Engineer: The starting design is a nanobody against a META domain-containing protein from Aliiroseovarius sp.

Target: MKYSNNIVAVFFLPLALAACTPDESLTAFVPPGSTWTLIEMNGEPVRFDTTLTFPEPGRIEGQAVCNRYSAAQTAPYPWFDAEDFVATKMACDGLADEQAYFDTLASIAFSEVSGPSLALSGESGEELIFALQ

Starting nanobody: QVKLEESGGGLVQAGGSLRLSCAASGRTISGFPFGWFRQTPGKERELVAAISSLRGLAHYADSVKGRFTISRDNAKSTVYLQMNSLKPEDTAVYYCAAYDMSTSSLYWGPGTQVTVSS

Structure prediction before any mutation:
Amino acid sequence: MKYSNNIVAVFFLPLALAACTPDESLTAFVPPGSTWTLIEMNGEPVRFDTTLTFPEPGRIEGQAVCNRYSAAQTAPYPWFDAEDFVATKMACDGLADEQAYFDTLASIAFSEVSGPSLALSGESGEELIFALQ
Amino acid sequence: QVKLEESGGGLVQAGGSLRLSCAASGRTISGFPFGWFRQTPGKERELVAAISSLRGLAHYADSVKGRFTISRDNAKSTVYLQMNSLKPEDTAVYYCAAYDMSTSSLYWGPGTQVTVSS
């Protein structure tokens, strides 16, 4: 990942808001429009369906066991920090697995993209492994 | 609130080694993931290595895997980058960075120059 050292360019134009800072978040390091399927949580293969997507810079979304979810993710790669978490409020069989996924996701601090593999890891040994669909 | 200061840069021959240090002050570093980044003139800053705060899990850019090692000593509030088998393309300003997850704040050091002569 490359960080622009936004050396302060002389600011002269009122029109600057649409001019882009480079996206430094994980979104910039995955294929555009890609969907990632959870295959392992905390060292164990998962037996439930959960996805992760990157719809725009600084944002993640997905479908967990019962609910769709979204969060802000503006930390620069390789750091990862899901914030402002929101999910729909449906109950279904497997809600406990969904809660475990959300709890694990909230504890993630690092990301690593390696071809079709995406690993998210936390400070206490939390781990989510995704495969590109 | 966190201040970072790199040291250990300098001029070295290709094939040589350097060890960079990043001293942190202001708050204890035990809760912070750290990273080393580098930048050459006219290019964007790029990740070199990152390390988790508690377990010492490390991530490396492909270009440095097997040659560089990141480590931390939380008791001394210091993060290290051991750079072995240096190449001219490793020439850059090396920056230490810390990410405070509790405030979503990114802190940078002023950088240290590494120059690898052929």

How does it sit?

Analyst: Every structure and outcome here is computed, not measured. Numbering runs sequentially along each chain, without an antibody scheme. The binder's P33, F37, Y99 and L106 surround the target's loop residue W79, and framework L47 meets the neighbouring P78. CDR2 covers the target's strand residue F110 and hydrogen bonds to loop residue E123, while CDR3 reaches the acidic D81 and E83.

Engineer: The first step changes the binder with S52->N in CDR2, plus Y99->F and M101->W in CDR3. What happens?

Analyst: Predicted affinity is lower, with no reliable placement on the target. S52 lay against F110, and M101 against D81 and A109. Phenylalanine lacks the hydroxyl Y99 can offer D81, but the three changes cannot be separated.

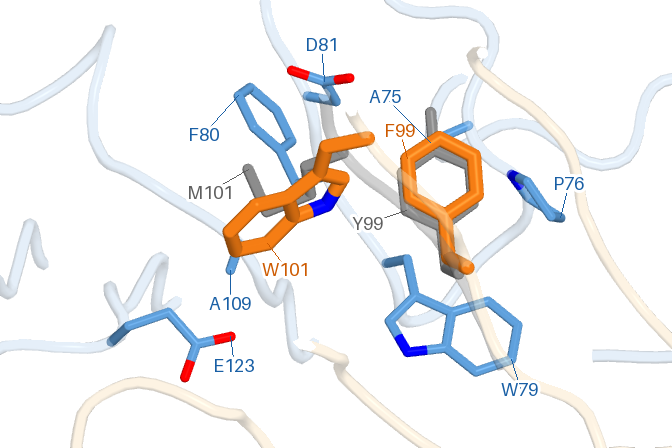
M101->W and Y99->F overlaid on the starting pose near W79 and D81, with old side chains gray, new ones orange and target residues blue. Throughout, dashed lines are the polar contacts of just the one model drawn; a bond that most other predictions lack is treated as absent in the text.

Engineer: What about L57->W alone, in CDR2?

Analyst: It is a predicted loss. Leucine only grazes the target's F110 and G122, and the tryptophan variant finds no dependable pose, perhaps because the ring needs too much room.

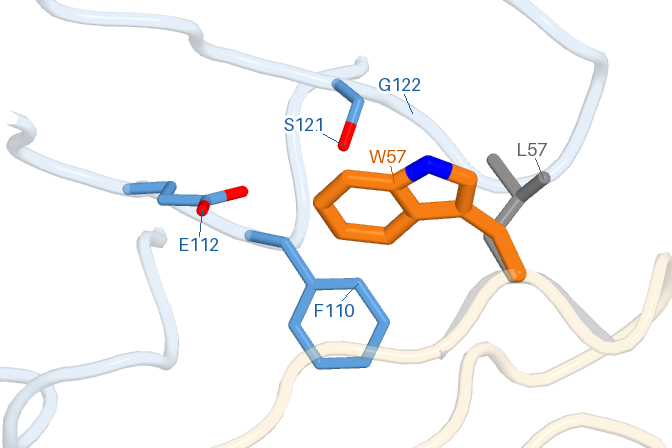
L57->W overlaid on the starting pose near F110 and G122.

Engineer: And P33->N in CDR1, with S53->K and L54->N in CDR2?

Analyst: That gives a better predicted binder, which becomes the incumbent. N33 keeps proline's contact with W79, and N54 keeps a backbone hydrogen bond to E123, though K53 loses serine's bond there. A more polar, positive loop may suit that glutamate, but no single change earns the credit.

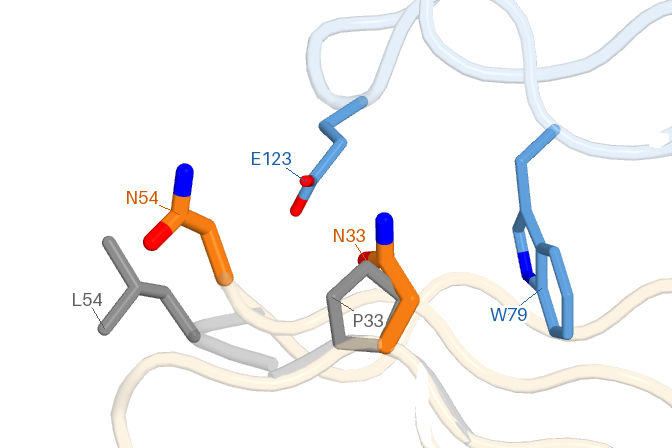
L54->N and P33->N beside E123 and W79, with the old binder overlaid on the new pose.

Engineer: How do K53->G, R55->K and L57->A fare together?

Analyst: Predicted affinity is about the same, so the incumbent stays. The pose shifts: G53 has no lasting contact, K55 retains a backbone bond to E123, and residue 57 trades F110 for E123. The binder's F37 gains P78 while N54 loses its backbone bond, so the effects may cancel.

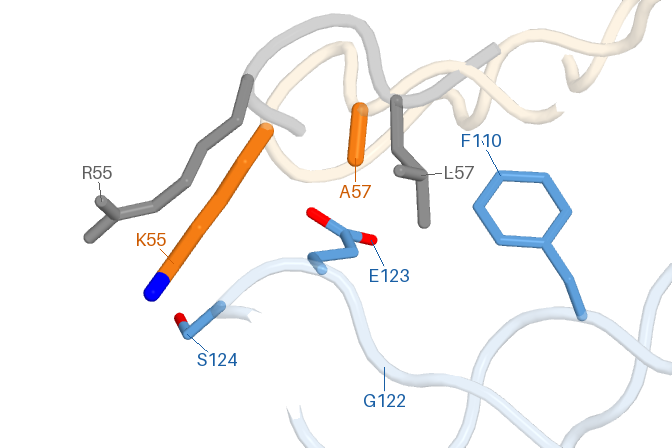
R55->K and L57->A near F110, E123 and S124.

Engineer: Next, S52->N and N54->K, with S104->L in CDR3?

Analyst: These are predicted to impair binding, and the docking becomes uncertain. S104 hardly reached the target, but S52 and N54 both hydrogen bonded to E123. Longer side chains may disturb that arrangement, even when one offers a complementary charge.

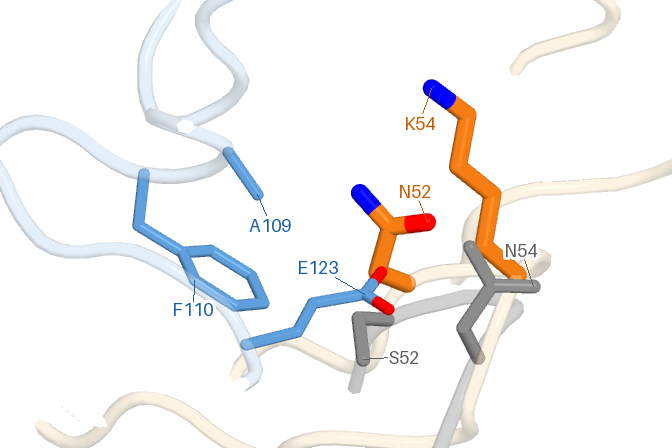
S52->N and N54->K near F110 and E123.

Engineer: What of F34->V in CDR1, S52->K and S104->G?

Analyst: A large predicted loss follows, without a trustworthy pose. F34 only brushed W79, though it may support the binder's fold. S52 sat against both F110 and E123, where lysine might not fit.

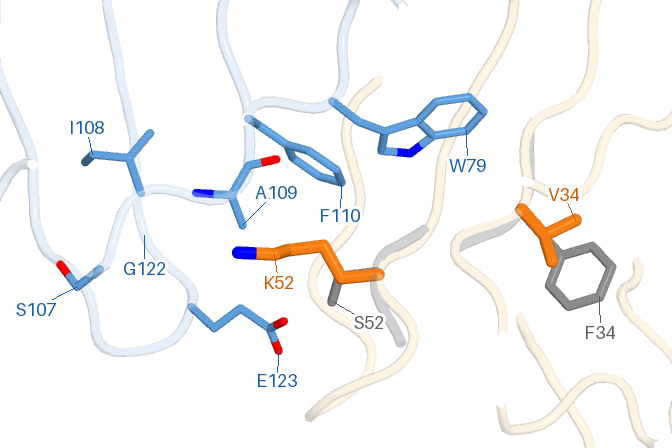
S52->K and F34->V overlaid on the incumbent's pose near F110, E123 and W79.

Engineer: Suppose we take G35->N in CDR1, N54->L and R55->K?

Analyst: The variant is inferior by the score and cannot be placed with confidence. Residues 54 and 55 both had backbone bonds to E123. G35 lies at the edge of W79, so adding a side chain could crowd the ring.

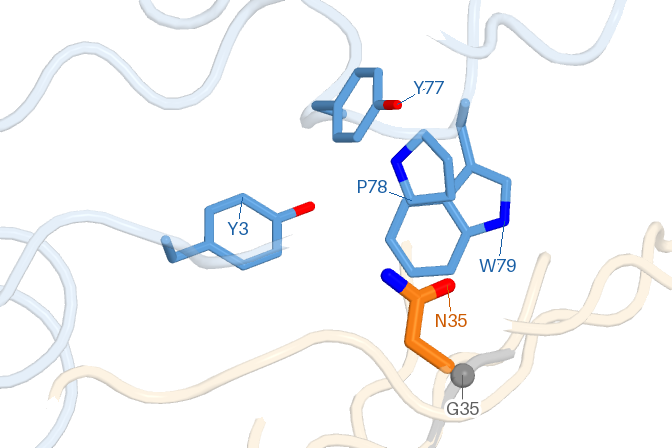
G35->N overlaid on the incumbent's pose near P78 and W79.

Engineer: And F34->Y, L57->Y and Y99->R?

Analyst: Predicted affinity is lower, and the pose is unresolved. Y99 rested on A75, P76 and W79, a largely nonpolar patch that arginine may suit less. Tyrosine also puts a ring at 57 beside F110, echoing the tryptophan step.

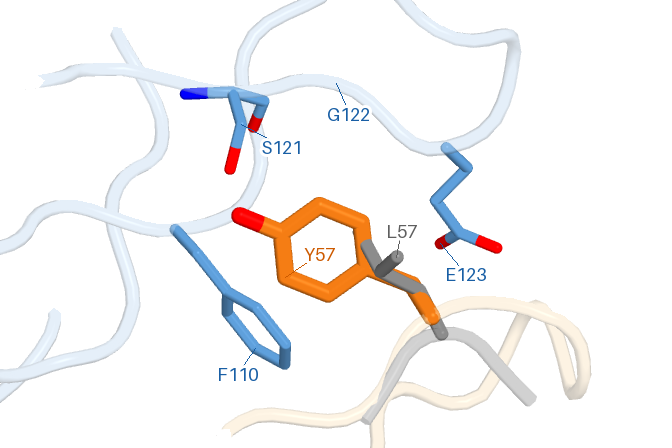
L57->Y overlaid on the incumbent's pose near F110 and E123.

Engineer: What comes of I51->N, S52->T and R55->K, all in CDR2?

Analyst: A predicted gain, and all three carry forward. Where isoleucine skimmed W79, N51 makes a backbone hydrogen bond with it. T52 keeps serine's F110 contact and E123 bond, plausibly because it keeps the hydroxyl. K55 adds a bond to S124, although N54 loses its backbone bond to E123.

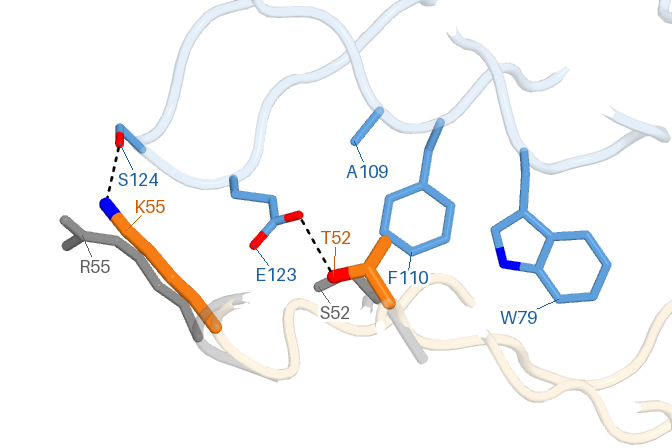
S52->T and R55->K near F110, E123 and S124.

Engineer: From there, T52->I, N54->Y and Y99->A?

Analyst: That is a far poorer predicted binder, with no settled pose. Isoleucine cannot supply threonine's hydrogen bond, tyrosine adds bulk beside E123, and alanine removes the ring covering A75, P76 and W79. Any of these could matter.

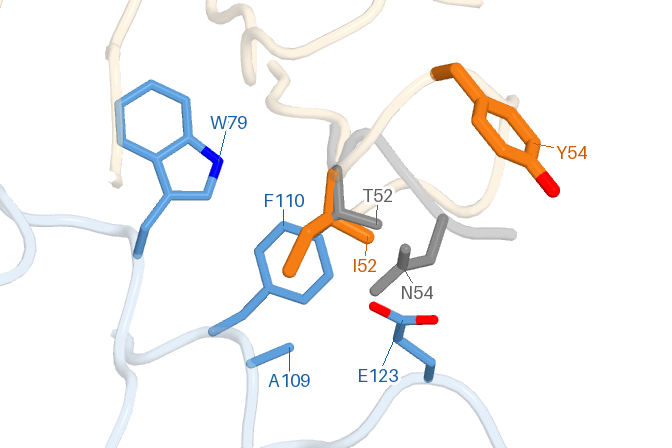
T52->I and N54->Y near F110 and E123.

Engineer: How about A50->K and A58->V in CDR2, with L106->F in CDR3?

Analyst: Predicted affinity is much lower, and no convincing placement emerges. A58 and L106 made only marginal contacts, but A50 sat directly against W79. A long, charged side chain there is a plausible culprit, though not isolated.

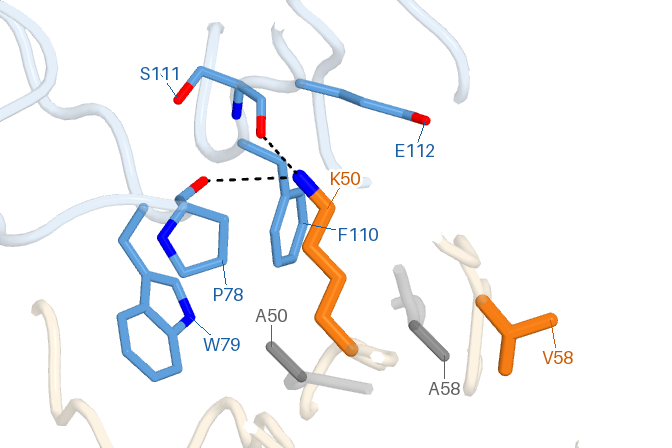
A50->K and A58->V near W79 and F110.

Engineer: And N33->G, N51->I and N54->G?

Analyst: They are predicted to impair binding. The pose moves, G33 scarcely reaches W79, I51 loses the backbone bond to it, and G54 falls away from E123. The hold on both target loops appears looser.

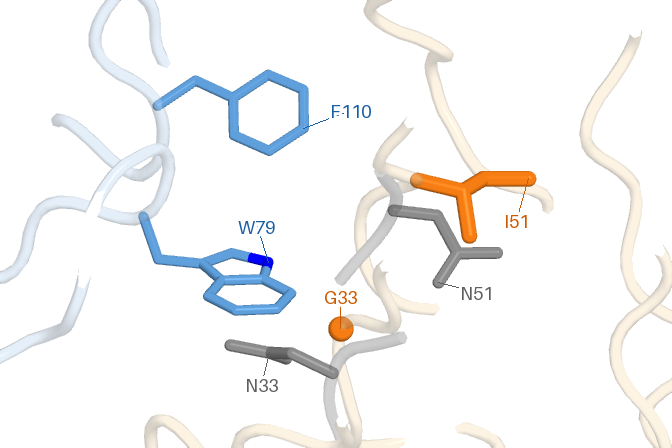
N51->I and N33->G near W79 and F110.

Engineer: What does M101->K do by itself, in CDR3?

Analyst: It brings a large predicted gain and joins the incumbent. Methionine merely lay against D81, whereas the positive lysine forms salt bridges with both D81 and E83. Elsewhere, the binder's F37 meets P78, L57 makes a backbone-to-backbone bond with E123, and H59 bonds to E112. The binder's D62 also no longer sits near the like-charged E112. Pairing with the acidic patch seems to reseat the whole interface.

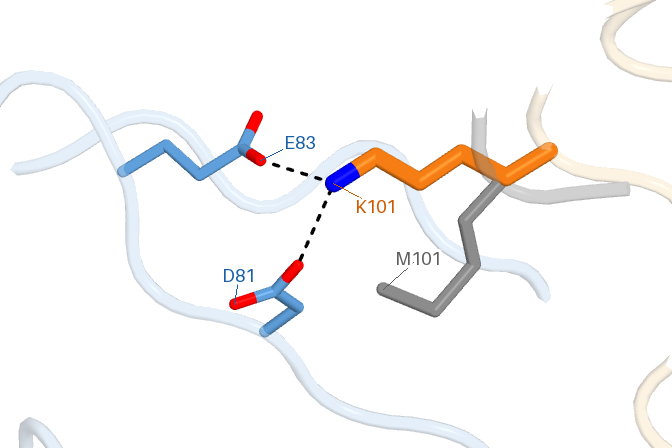
M101->K beside D81 and E83.

Engineer: Then F34->L, N54->T and L57->A?

Analyst: The result is inferior by the score. Residue 34 remains peripheral and T54 still bonds to E123. However, A57 lacks leucine's S124 contact and backbone bond to E123, and D62 returns near E112, where repulsion is likely.

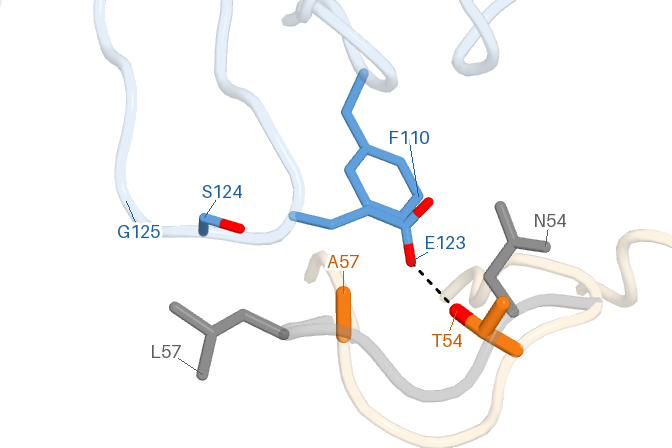
L57->A and N54->T near E123 and S124.

Engineer: What if L57->A comes with S104->P and S105->D in CDR3?

Analyst: It is a predicted loss. Neither CDR3 position holds the target before or after, while A57 gives up the same contacts and D62 again approaches E112. That suggests leucine matters in this pose, although the other changes could affect CDR3's shape.

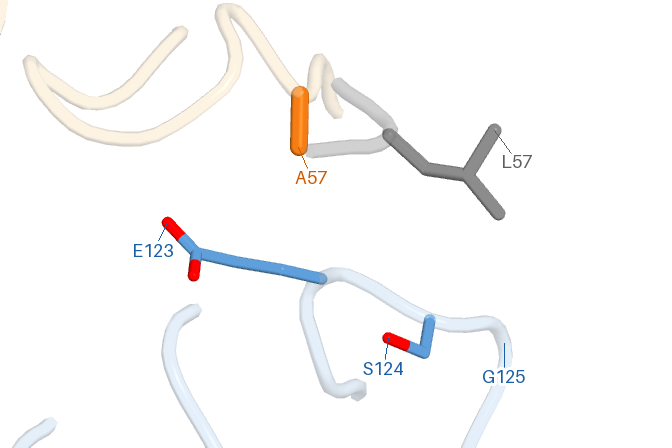
L57->A near E123, S124 and G125.

Engineer: And H59->Y alone, in CDR2?

Analyst: Predicted affinity is far lower. Tyrosine keeps the F110 contact and E112 bond but loses histidine's bond to S121. The F37 contact with P78 and the L57 backbone bond also go, so the longer side chain probably displaces the binder.

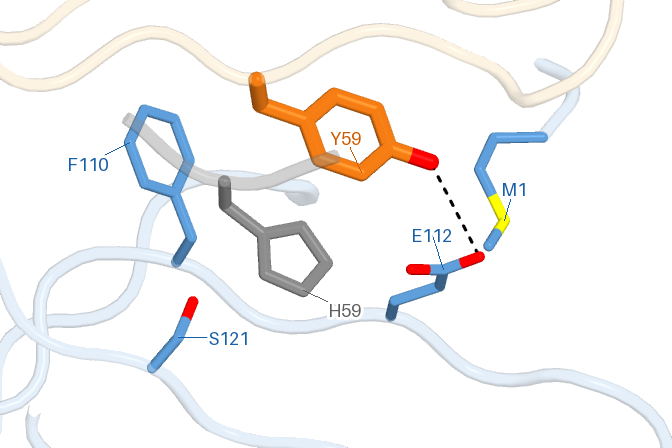
H59->Y near F110, E112 and S121.

Engineer: How do N33->G, N51->I and L57->A combine?

Analyst: Into a much poorer predicted binder. G33 and I51 only graze W79, A57 and N54 lose their bonds to E123, and D62 nears E112. Both anchoring regions seem to suffer together.

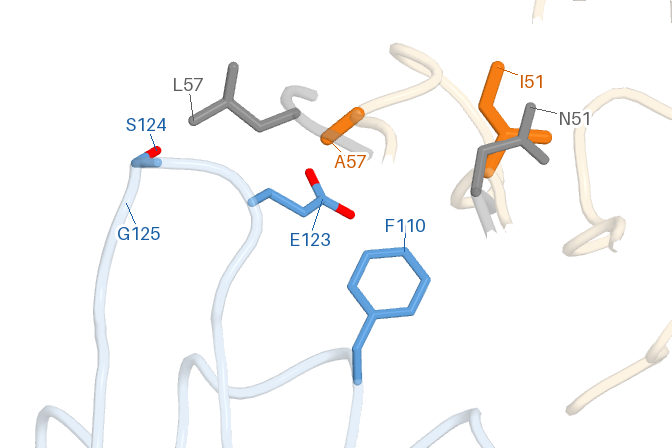
L57->A and N51->I near F110, E123 and S124.

Engineer: What about N54->T on its own?

Analyst: That is a large predicted loss, although threonine still bonds to E123. The binder's F37 gains W79, but L57 loses its backbone bond and H59 its bond to E112. Asparagine may help position the rest of CDR2. The contacts do not explain why this change costs less alongside F34->L and L57->A.

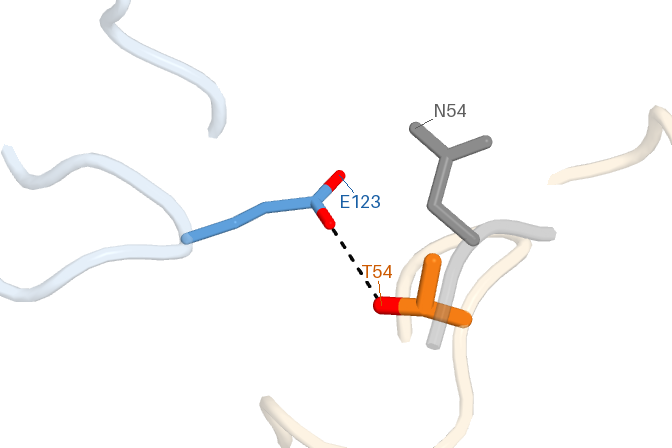
N54->T beside E123.

Engineer: Which design is best overall?

Analyst: The incumbent carrying P33->N, I51->N, S52->T, S53->K, L54->N, R55->K and M101->K. Its predicted affinity is far higher than the starting design's, with moderate confidence in the modelled interface.

Final nanobody: QVKLEESGGGLVQAGGSLRLSCAASGRTISGFNFGWFRQTPGKERELVAANTKNKGLAHYADSVKGRFTISRDNAKSTVYLQMNSLKPEDTAVYYCAAYDKSTSSLYWGPGTQVTVSS

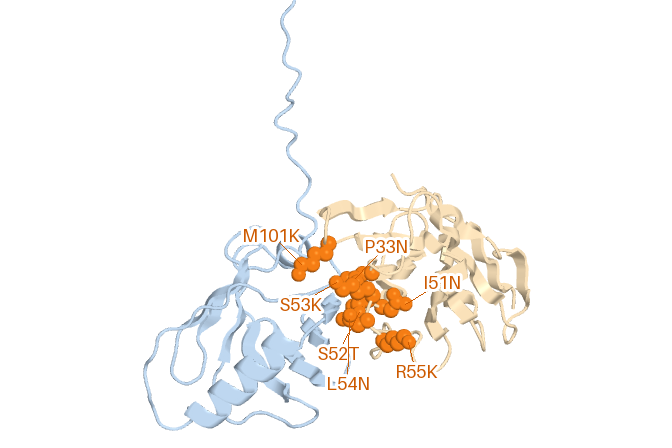
The whole final complex, with the target pale blue, the binder pale orange and side chains that differ from the start as orange spheres.

Engineer: So what does this target want from a binder?

Analyst: The predictions favor lysine at binder position 101, pairing with the target's D81 and E83. Around the target's P78 and W79, they favor nonpolar cover from F37, L47 and Y99, a small A50, and contacts from N33 and N51, though evidence here comes from contacts and combined changes. Along the target's F110, E112, S121 and E123, they favor a small hydroxyl side chain at 52, asparagine at 54, leucine at 57 and histidine at 59.

Single changes argue against tryptophan at 57, tyrosine at 59 and threonine at 54. Combined ones caution against bulk at 50 or 52, removing the ring at 99, and poses that bring the binder's D62 near the target's E112.